# Nanobody mutants against a DUF4352 domain

The target is a DUF4352 domain-containing protein from Actinomycetota.

Target sequence: MAKVQAAILSDVAYIRDGLVYLLAGGINRVTTELPGTLNVALTVMVELEAIEFGQTHQITVKIVHADSATRVGEASGQFHSGDTSKLGPGEPMLLPLVVPLKGINLPMYGPYDIHVSVNGEPQQLLTFRALAPRR

Starting nanobody, numbered sequentially along the chain: QVQLVESGGGLVQPGGSLRLSCAASGFTLRSNQTSWVRQAPGEGFEWVSSIYRNYYTFDGDSAKGRFTTSRDDAKNTLYLQMSNLQPEDTGVYYCATDGGGTDPLELDSWGQGTQVTVSS

Backbone model:
């Protein structure tokens, strides 16, 4: 079964030659006036075992305001191993996915949950807080 | 020199369809994550969809169920097939690519955009 090994929020992330480049990783606070907008990148590192190669996998990212359970955003997609010819026998693949969480409205201050699911199975929960700017 | 040129926008009635194109030069689209991003009048940018090689595609809320992102590697061109268009889909649509420039500190490159107007 495909497993999320790591997930991180950053200001920016991109993939070049199969590697992730990111800036300001580890975001768990967003300072904004309301109504606010989330503009971050979510990087998800998925491990695929060899038996899972050649399958299409589904991934869903849901963002909710934790106290009100209000859904504020969602991204969904599919992924697969791609070219595995350079892997050794039985070698797992670590596949990076970058999900741009850009333009997501933040209607309230307080805690937000980001739920990452793969093939319908919950895999990761990230949390951030929306906070008012200090004077 | 990295260049992205969007086309295919226009005026369409609600429920209609459009196919947007993004022709790339100076780099290979397949090698980078490439995205469609839009900006409605008076609003910020909203991510629409992303594609990376043949590994994955992602769709945001606005694209789910109505838009399909694809890439023609031989033409080095990204496509957005849009269907069941509604007035809220009105805006300028950009293609953007992660790290498409030659400067490693340049994190993304954008085209000039193509206007989509959905009006009855």
């Amino acid at each position: 079964m495909a497993k999320v090994q790591a997930a991180i929020l950053s200001d920016v992330a991109y993939i070049r030659d199969g590697l992730v480049y990111l800036l300001a990783g580890g975001i768990n606070r967003v300072t904004t006036e309301l109504p606010g907008t989330l503009n971050v990148a979510l990087t998800v590192m998925v491990e695929l075992e060899a038996i899972e190669f050649g399958q299409t996998h589904q991934i869903t990212v849901k963002i909710v305001h934790a106290d009100s359970a209000t859904r504020v955003g969602e991204a969904s997609g599919q992924f697969h191993s791609g070219d595995t010819s350079k892997l050794g026998p039985g070698e797992p693949m670590l596949l990076p996915l970058v999900v741009p969480l850009k333009g997501i409205n933040l209607p309230m201050y307080g805690p937000y949950d980001i739920h990452v699911s793969v093939n319908g199975e919950p895999q990761q929960l990230l949390t951030f807080r929306a906070l008012a700017p200090r004077r | 020199q990295v260049q992205l040129v969007e086309s295919g926008g226009g005026l369409v009635q609600p429920g209609g369809s459009l196919r947007l194109s993004c022709a790339a030069s100076g780099f290979t689209l397949r090698s980078n994550q490439t995205s469609w991003v839009r900006q409605a009048p008076g609003e910020g940018f909203e991510w629409v969809s992303s594609i990376y090689r043949n590994y994955y595609t992602f769709d945001g809320d606005s694209a789910k169920g109505r838009f399909t992102t694809s890439r023609d590697d031989a033409k080095n061109t990204l496509y957005l097939q849009m269907s069941n268009l509604q007035p809220e889909d009105t805006g300028v649509y950009y293609c953007a690519t992660d790290g498409g420039g030659t400067d490693p500190l340049e994190l993304d490159s954008w085209g000039q955009g193509t206007q989509v107007t959905v009006s009855s």

All structures and binding effects described here are model predictions, and experiments might show something different.

## Mutant 1

Y56V, G99I and L107Y together are predicted to impair binding severely. In the starting design, Tyr56 of CDR2 rests against target Ile15, Phe79 and Leu97 and hydrogen bonds to the backbone of target Val98. Valine has neither its reach nor its hydroxyl. In CDR3, the Gly99 backbone bonds to target Arg16, and Leu107 touches target Leu23, so larger residues could crowd either site. The mutant has no reliable modelled pose, and the three effects cannot be separated. The starting design is the current lead.

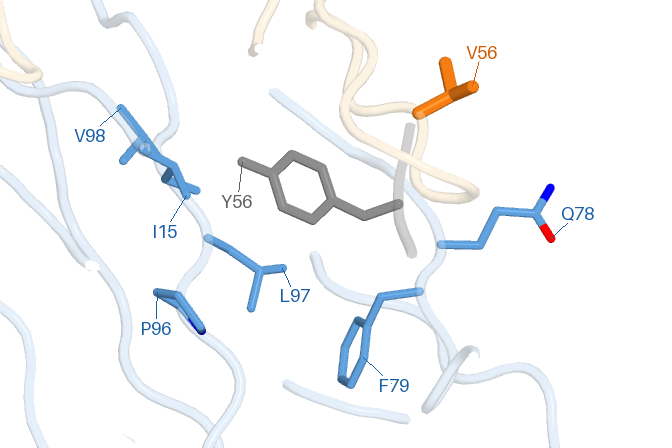
Y56V laid onto the earlier pose near target Ile15, Phe79, Leu97 and Val98, with the old side chain gray, the new one orange and target residues blue. Throughout, dashed lines are the polar contacts of just the one model drawn; a bond that most other predictions lack is treated as absent in the text.

## Mutant 2

With D59P, the nanobody is far less likely to bind, by the model. Asp59 in CDR2 forms a backbone-to-backbone hydrogen bond with target Ser76, as paired β-strands do. Proline lacks an amide hydrogen and restricts the backbone, which probably disrupts this pairing. No dependable pose emerges, and the mutation is dropped.

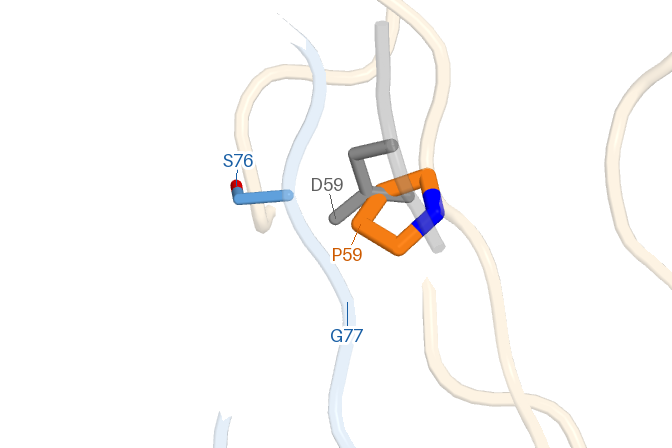
D59P beside target Ser76 and Gly77.

## Mutant 3

Combining F58Y with L107I is predicted to impair binding greatly, and the current lead stands. Phe58 of CDR2 lies on a largely nonpolar patch formed by target Ile59, Ser76, Gly77, Leu97 and Val99, where an added hydroxyl might find no partner. Isoleucine at 107 also changes the shape offered to target Leu23. The model cannot place this mutant with confidence, and either mutation could be responsible.

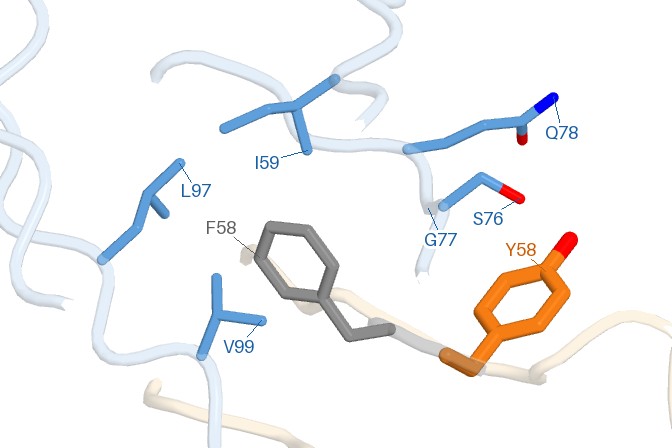
F58Y among target Ile59, Ser76, Gly77, Leu97 and Val99.

## Mutant 4

The mutant carrying S35A, Y52S and D59T is much less likely to bind, by the model, and is set aside. Ser35 in CDR1 has no steady contact with the target, whereas Tyr52 in CDR2 leans on target Ile15, a contact that serine is probably too small to keep. Threonine at 59 could in principle still pair with target Ser76. Without a trustworthy pose, the lost ring is only one possible cause.

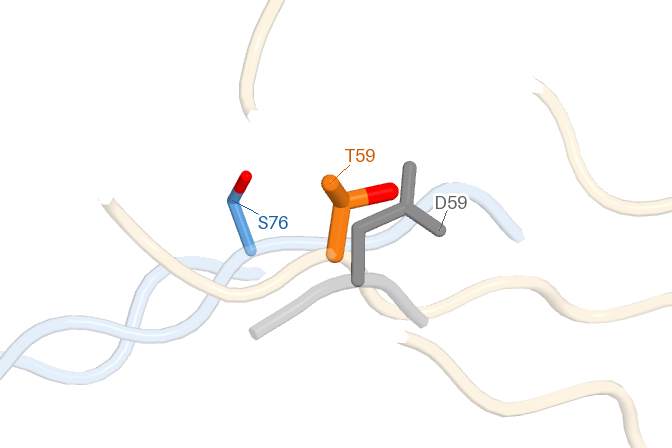
D59T next to target Ser76.

## Mutant 5

T57I alone is predicted to impair binding. Thr57 in CDR2 pairs through its backbone with target Gln78. Isoleucine retains both the backbone groups and the β-branching, yet the mutant's placement is uncertain. The original contact does not explain the loss, and Thr57 stays.

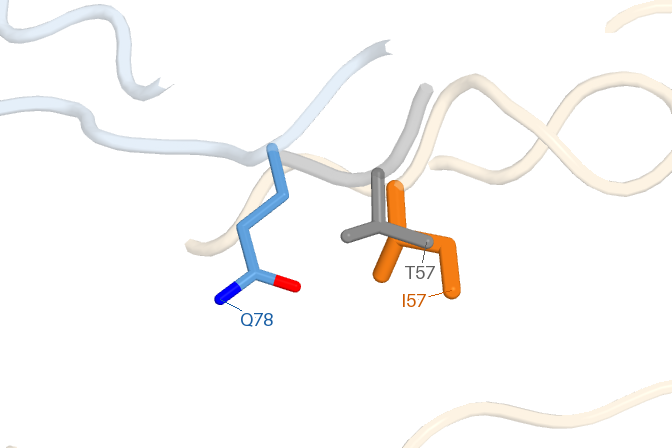
T57I next to target Gln78.

## Mutant 6

A large drop in predicted binding follows S50N and G101L, so neither is kept. Ser50 in CDR2 only grazes target Pro100, and Gly101 in CDR3 only grazes target Arg16. Both replacements add bulk at the margin of the interface, but the model settles on no pose, and such faint contacts offer little explanation.

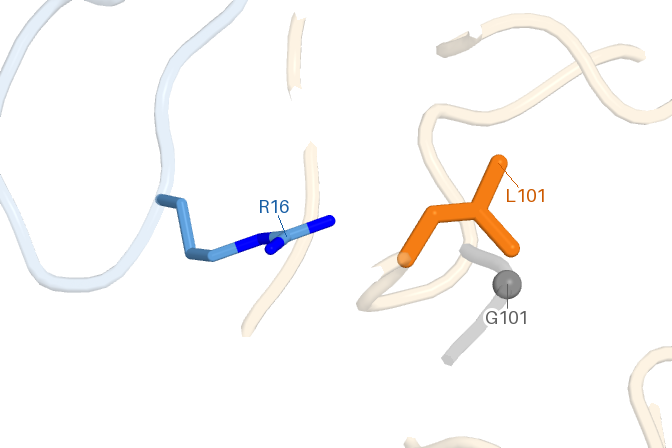
G101L laid onto the earlier pose near target Arg16.

## Mutant 7

N54S, Y55N and D98Y make the nanobody far less likely to bind, by the model. In CDR2, Asn54 and Tyr55 both hydrogen bond through their backbones to target His80, and Tyr55 also lies against target Gly82 and Leu95. Smaller residues may weaken the packing around these bonds. In CDR3, tyrosine may be too bulky where Asp98 meets target Tyr14. No reliable pose distinguishes these possibilities, and the current lead is unchanged.

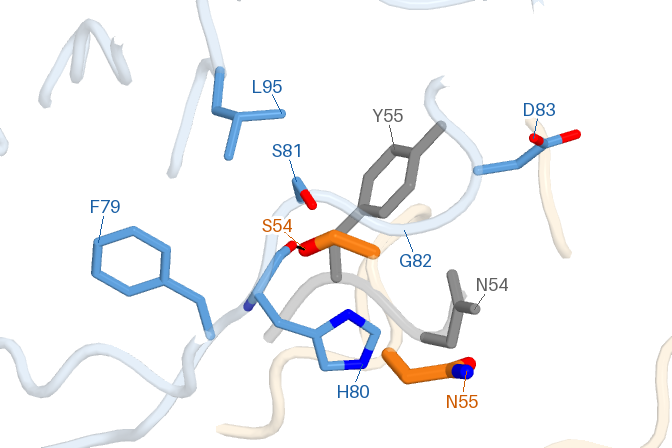
Y55N and N54S near target Phe79, His80, Gly82 and Leu95.

## Mutant 8

The pair Y56V and F58Q is predicted to impair binding sharply and is discarded. Between them, the nanobody's two rings cover target Ile15, Ile59, Phe79, Leu97 and Val99. A short valine and a polar glutamine would probably leave much of this hydrophobic surface poorly covered, which fits the absence of a convincing pose.

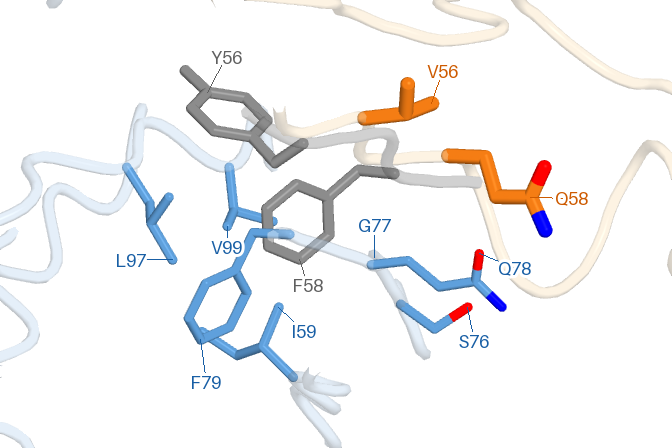
F58Q and Y56V near target Ile59, Phe79, Leu97 and Val99.

## Mutant 9

With L107A, binding is less likely, by the model. Alanine is probably too short to reach target Leu23 as Leu107 does, and the mutant has no well-defined pose. Because this is a single mutation, it suggests that the leucine is useful, whether for that contact or for supporting CDR3. Leu107 is retained.

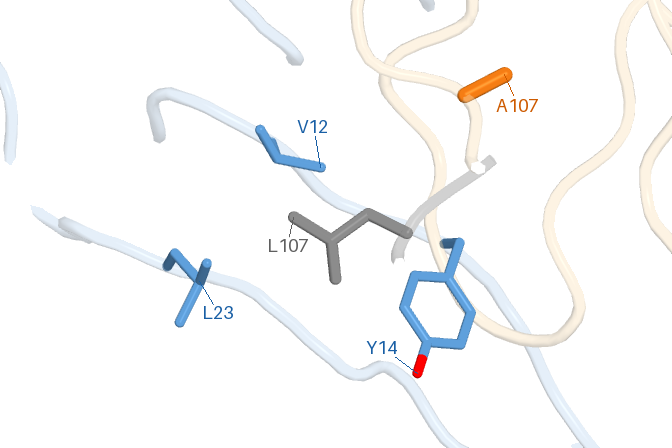
L107A laid onto the earlier pose near target Val12, Tyr14 and Leu23.

## Mutant 10

G101E is predicted to improve binding, and this mutant becomes the current lead. Gly101 brushes target Arg16, but Glu101 makes no lasting contact with the target, so there is no salt bridge to credit. Replacing glycine might limit the flexibility of CDR3, although the contacts themselves do not account for the gain.

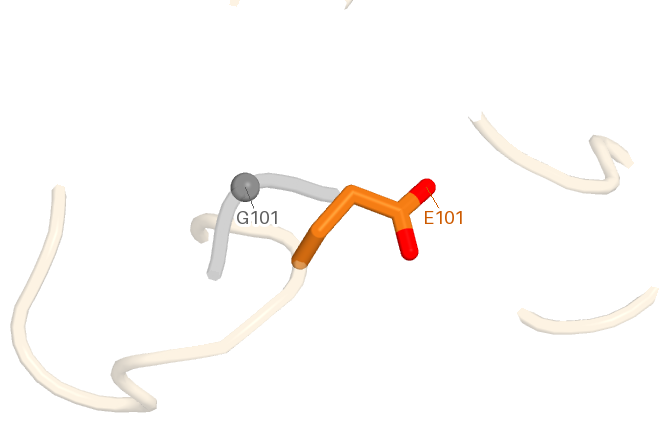
G101E, with no target residue close enough to be drawn.

## Mutant 11

Adding Y56F, F58L and D59W to the current lead is predicted to impair binding greatly. Phenylalanine at 56 gives up the hydroxyl that can bond to the backbone of target Val98. Leucine at 58 offers less surface to the patch around target Leu97 and Val99, and tryptophan adds bulk beside target Ser76. The model finds no secure placement for this combination, and it is not carried forward.

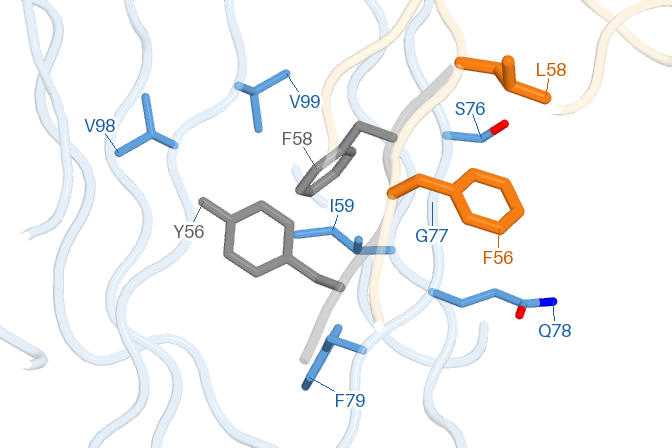
F58L and Y56F laid onto the earlier pose near target Ile59, Phe79, Val98 and Val99.

## Mutant 12

T57W by itself leaves the nanobody much less likely to bind, by the model. Tryptophan could still form the backbone bond that Thr57 makes with target Gln78, but its large ring may be hard to accommodate among the present neighbours. The pose is too uncertain to confirm this, and the current lead remains the G101E mutant.

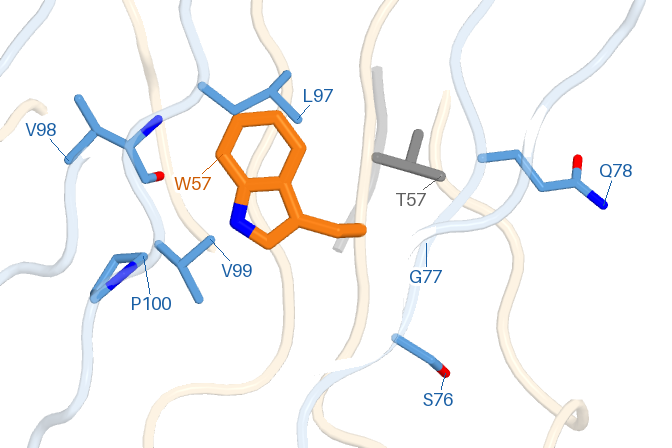
T57W near target Ser76, Gln78, Leu97 and Val99.

## Mutant 13

Y56F, T57W and D59W together are predicted to improve binding greatly, and all three enter the current lead. Phe56 still lies against target Phe79 and Leu97, although it loses the contact with Ile15 and the bond to Val98. Both tryptophans preserve the backbone pairing and add packing: Trp57 against target His80, and Trp59 against target Ser76 and Gly77.

Nearby, the nanobody's Tyr55 gains contact with target His80. Its Phe58 leaves target Ile59, Gly77 and Leu97 and meets Val98 and Pro100. The broad rings plausibly add buried surface along the paired strands. Each of these mutations appears in mutant 11 or 12, where predicted binding falls, so the benefit seems to depend on the combination.

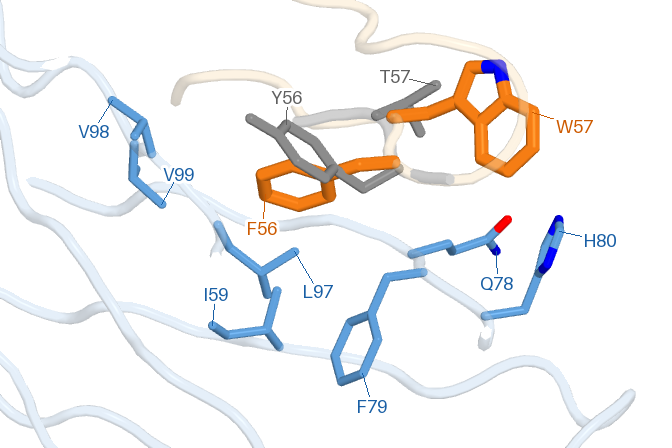
Y56F and T57W near target Gln78, Phe79, His80 and Leu97.

## Mutant 14

G100Q with E101P, both in CDR3, is predicted to impair binding severely, and the pair is rejected. Gln100 keeps the backbone bond that Gly100 makes to target Arg16, and Pro101 lightly touches the same arginine. The losses occur farther away: Phe58 parts from target Val98, and framework Lys64 loses its salt bridge with target Glu74. A stiffer loop might tilt the nanobody, but the local contacts show no clear cause.

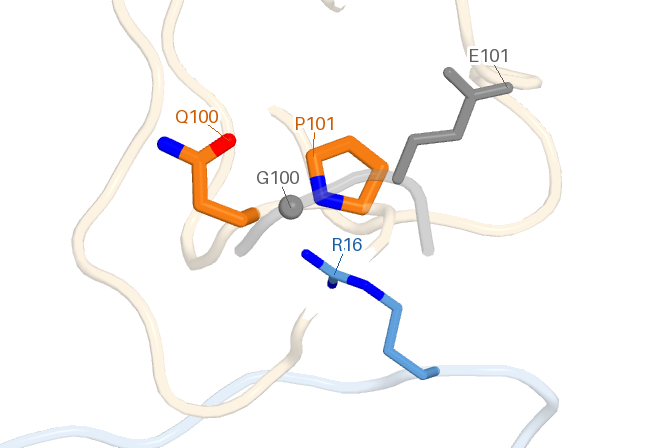
G100Q and E101P beside target Arg16.

## Mutant 15

With F58L and E101P, the nanobody is more likely to bind, by the model, and the mutant becomes the current lead. The pose shifts. Phe58 had packed against target Val98, Val99 and Pro100, whereas Leu58 pairs through its backbone with target Ser76. Pro101, unlike Glu101, makes a faint contact with target Arg16.

In effect, CDR2 slides by one residue along the target strand. Phe56 now pairs with target Gln78, Tyr55 takes over the site at target Phe79 and Leu97, and Trp57 fills the hydrophobic patch originally held by Phe58. The nanobody also gains hydrogen bonds from Asn32 to target Arg16 and from Tyr52 to the backbone of target Asp17, while Gln33 packs against target Ile15. Framework Trp47 gives up its contact with target Ala75 and its backbone bond to target Lys102.

The new register may explain why leucine is tolerated here but not in mutant 11, which has no Trp57 to occupy the patch. Neither mutation is tested alone, so the gain belongs to the pair.

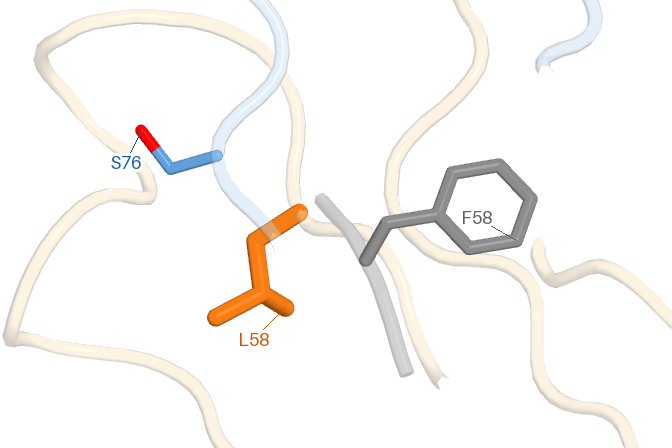
F58L beside target Ser76, with the old binder laid onto the new pose.

## Mutant 16

S31T, F56W and L58N make binding far less likely, by the model, and none is adopted. Thr31 in CDR1 skims target Ile15 and Arg16 just as serine does, and Asn58 keeps the backbone pairing with target Ser76. Trp56 retains its contacts with target Gln78, adds a hydrogen bond to it and reaches target His80. These contacts do not explain the decline, which shows that extra interactions need not improve predicted binding.

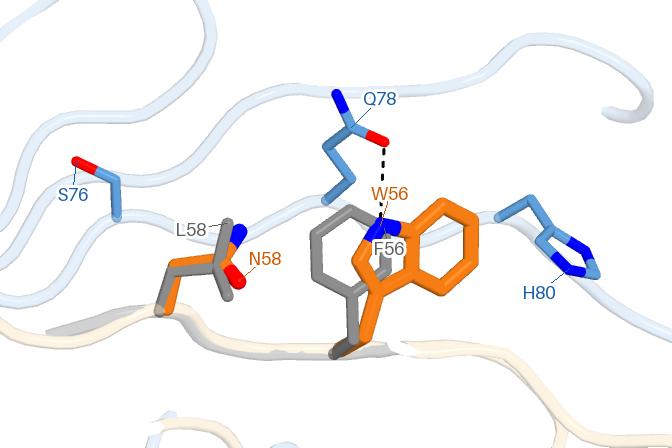
F56W and L58N near target Ser76, Gln78 and His80.

## Mutant 17

The combination of S50W, Y55F and L105I is predicted to impair binding greatly, so the current lead stands. Trp50 presses against target Val98 and Pro100, where serine hardly reaches Pro100. Phe55 stays on target Phe79 and Leu97 but loses the tyrosine's bond to the Val98 backbone. In CDR3, Ile105 loses the slight contacts of Leu105 with target Tyr21 and Leu23.

Trp59 gains packing against target Glu74, Leu101 and Ile104. However, Asn32 loses its bond to target Arg16, and Gln33 lets go of target Ile15 and Val98. The added packing may not repay the lost hydrogen bonds, although no single mutation can be blamed.

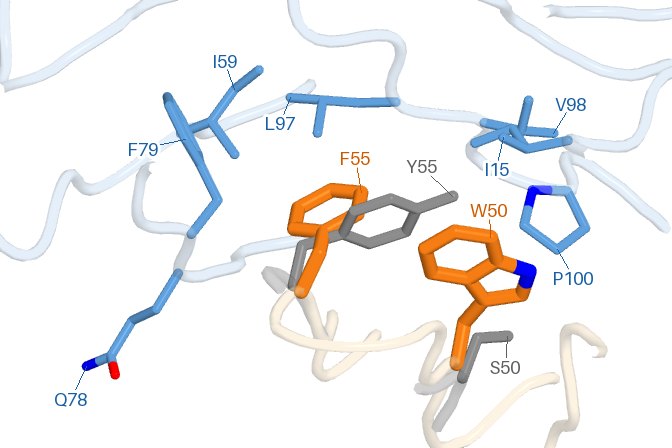
Y55F and S50W near target Phe79, Leu97, Val98 and Pro100.

## The final design

The best design is mutant 15, which carries Y56F, T57W, F58L, D59W and G101P relative to the start. It has a confidently modelled interface and is far more likely to bind than the starting nanobody, by the model.

Final sequence: QVQLVESGGGLVQPGGSLRLSCAASGFTLRSNQTSWVRQAPGEGFEWVSSIYRNYFWLWGDSAKGRFTTSRDDAKNTLYLQMSNLQPEDTGVYYCATDGGPTDPLELDSWGQGTQVTVSS

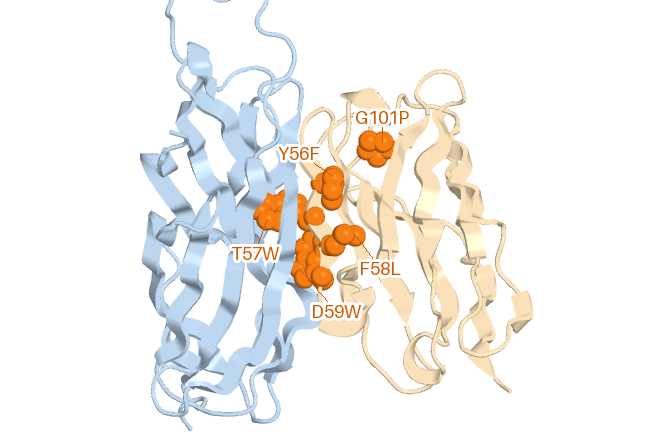
The final complex, with the target pale blue, the nanobody pale orange and side chains that differ from the start as orange spheres.

## What this target favors

The predictions favor a binder strand that pairs with the target from Glu74 to His80. In the final nanobody, the backbones of Asn54, Phe56, Leu58 and Gly60 bond to target His80, Gln78, Ser76 and Glu74, respectively. Proline is best avoided within this stretch.

They also favor large aromatic side chains on the adjoining hydrophobic surface. Trp57 covers target Ile59, Val61, Leu97 and Val99, Tyr55 covers target Phe79 and Leu97, and Trp59 rests on target Ala75 and Pro100. Gln33, Tyr55 and Trp57 all hydrogen bond to the backbone of target Val98, so polar groups that reach it appear worth keeping.

At the edges, the modelled interface uses complementary charges, with Arg53 against target Asp17 and Lys64 against target Glu74. Asn32 and the CDR3 backbone hold target Arg16, and both Gly100 and Leu107 seem best left in place.

The predictions discourage small or polar replacements for the rings that cover the hydrophobic surface, and they do not reward bulk everywhere. Because CDR2 can change register, its side chains are best chosen as a set.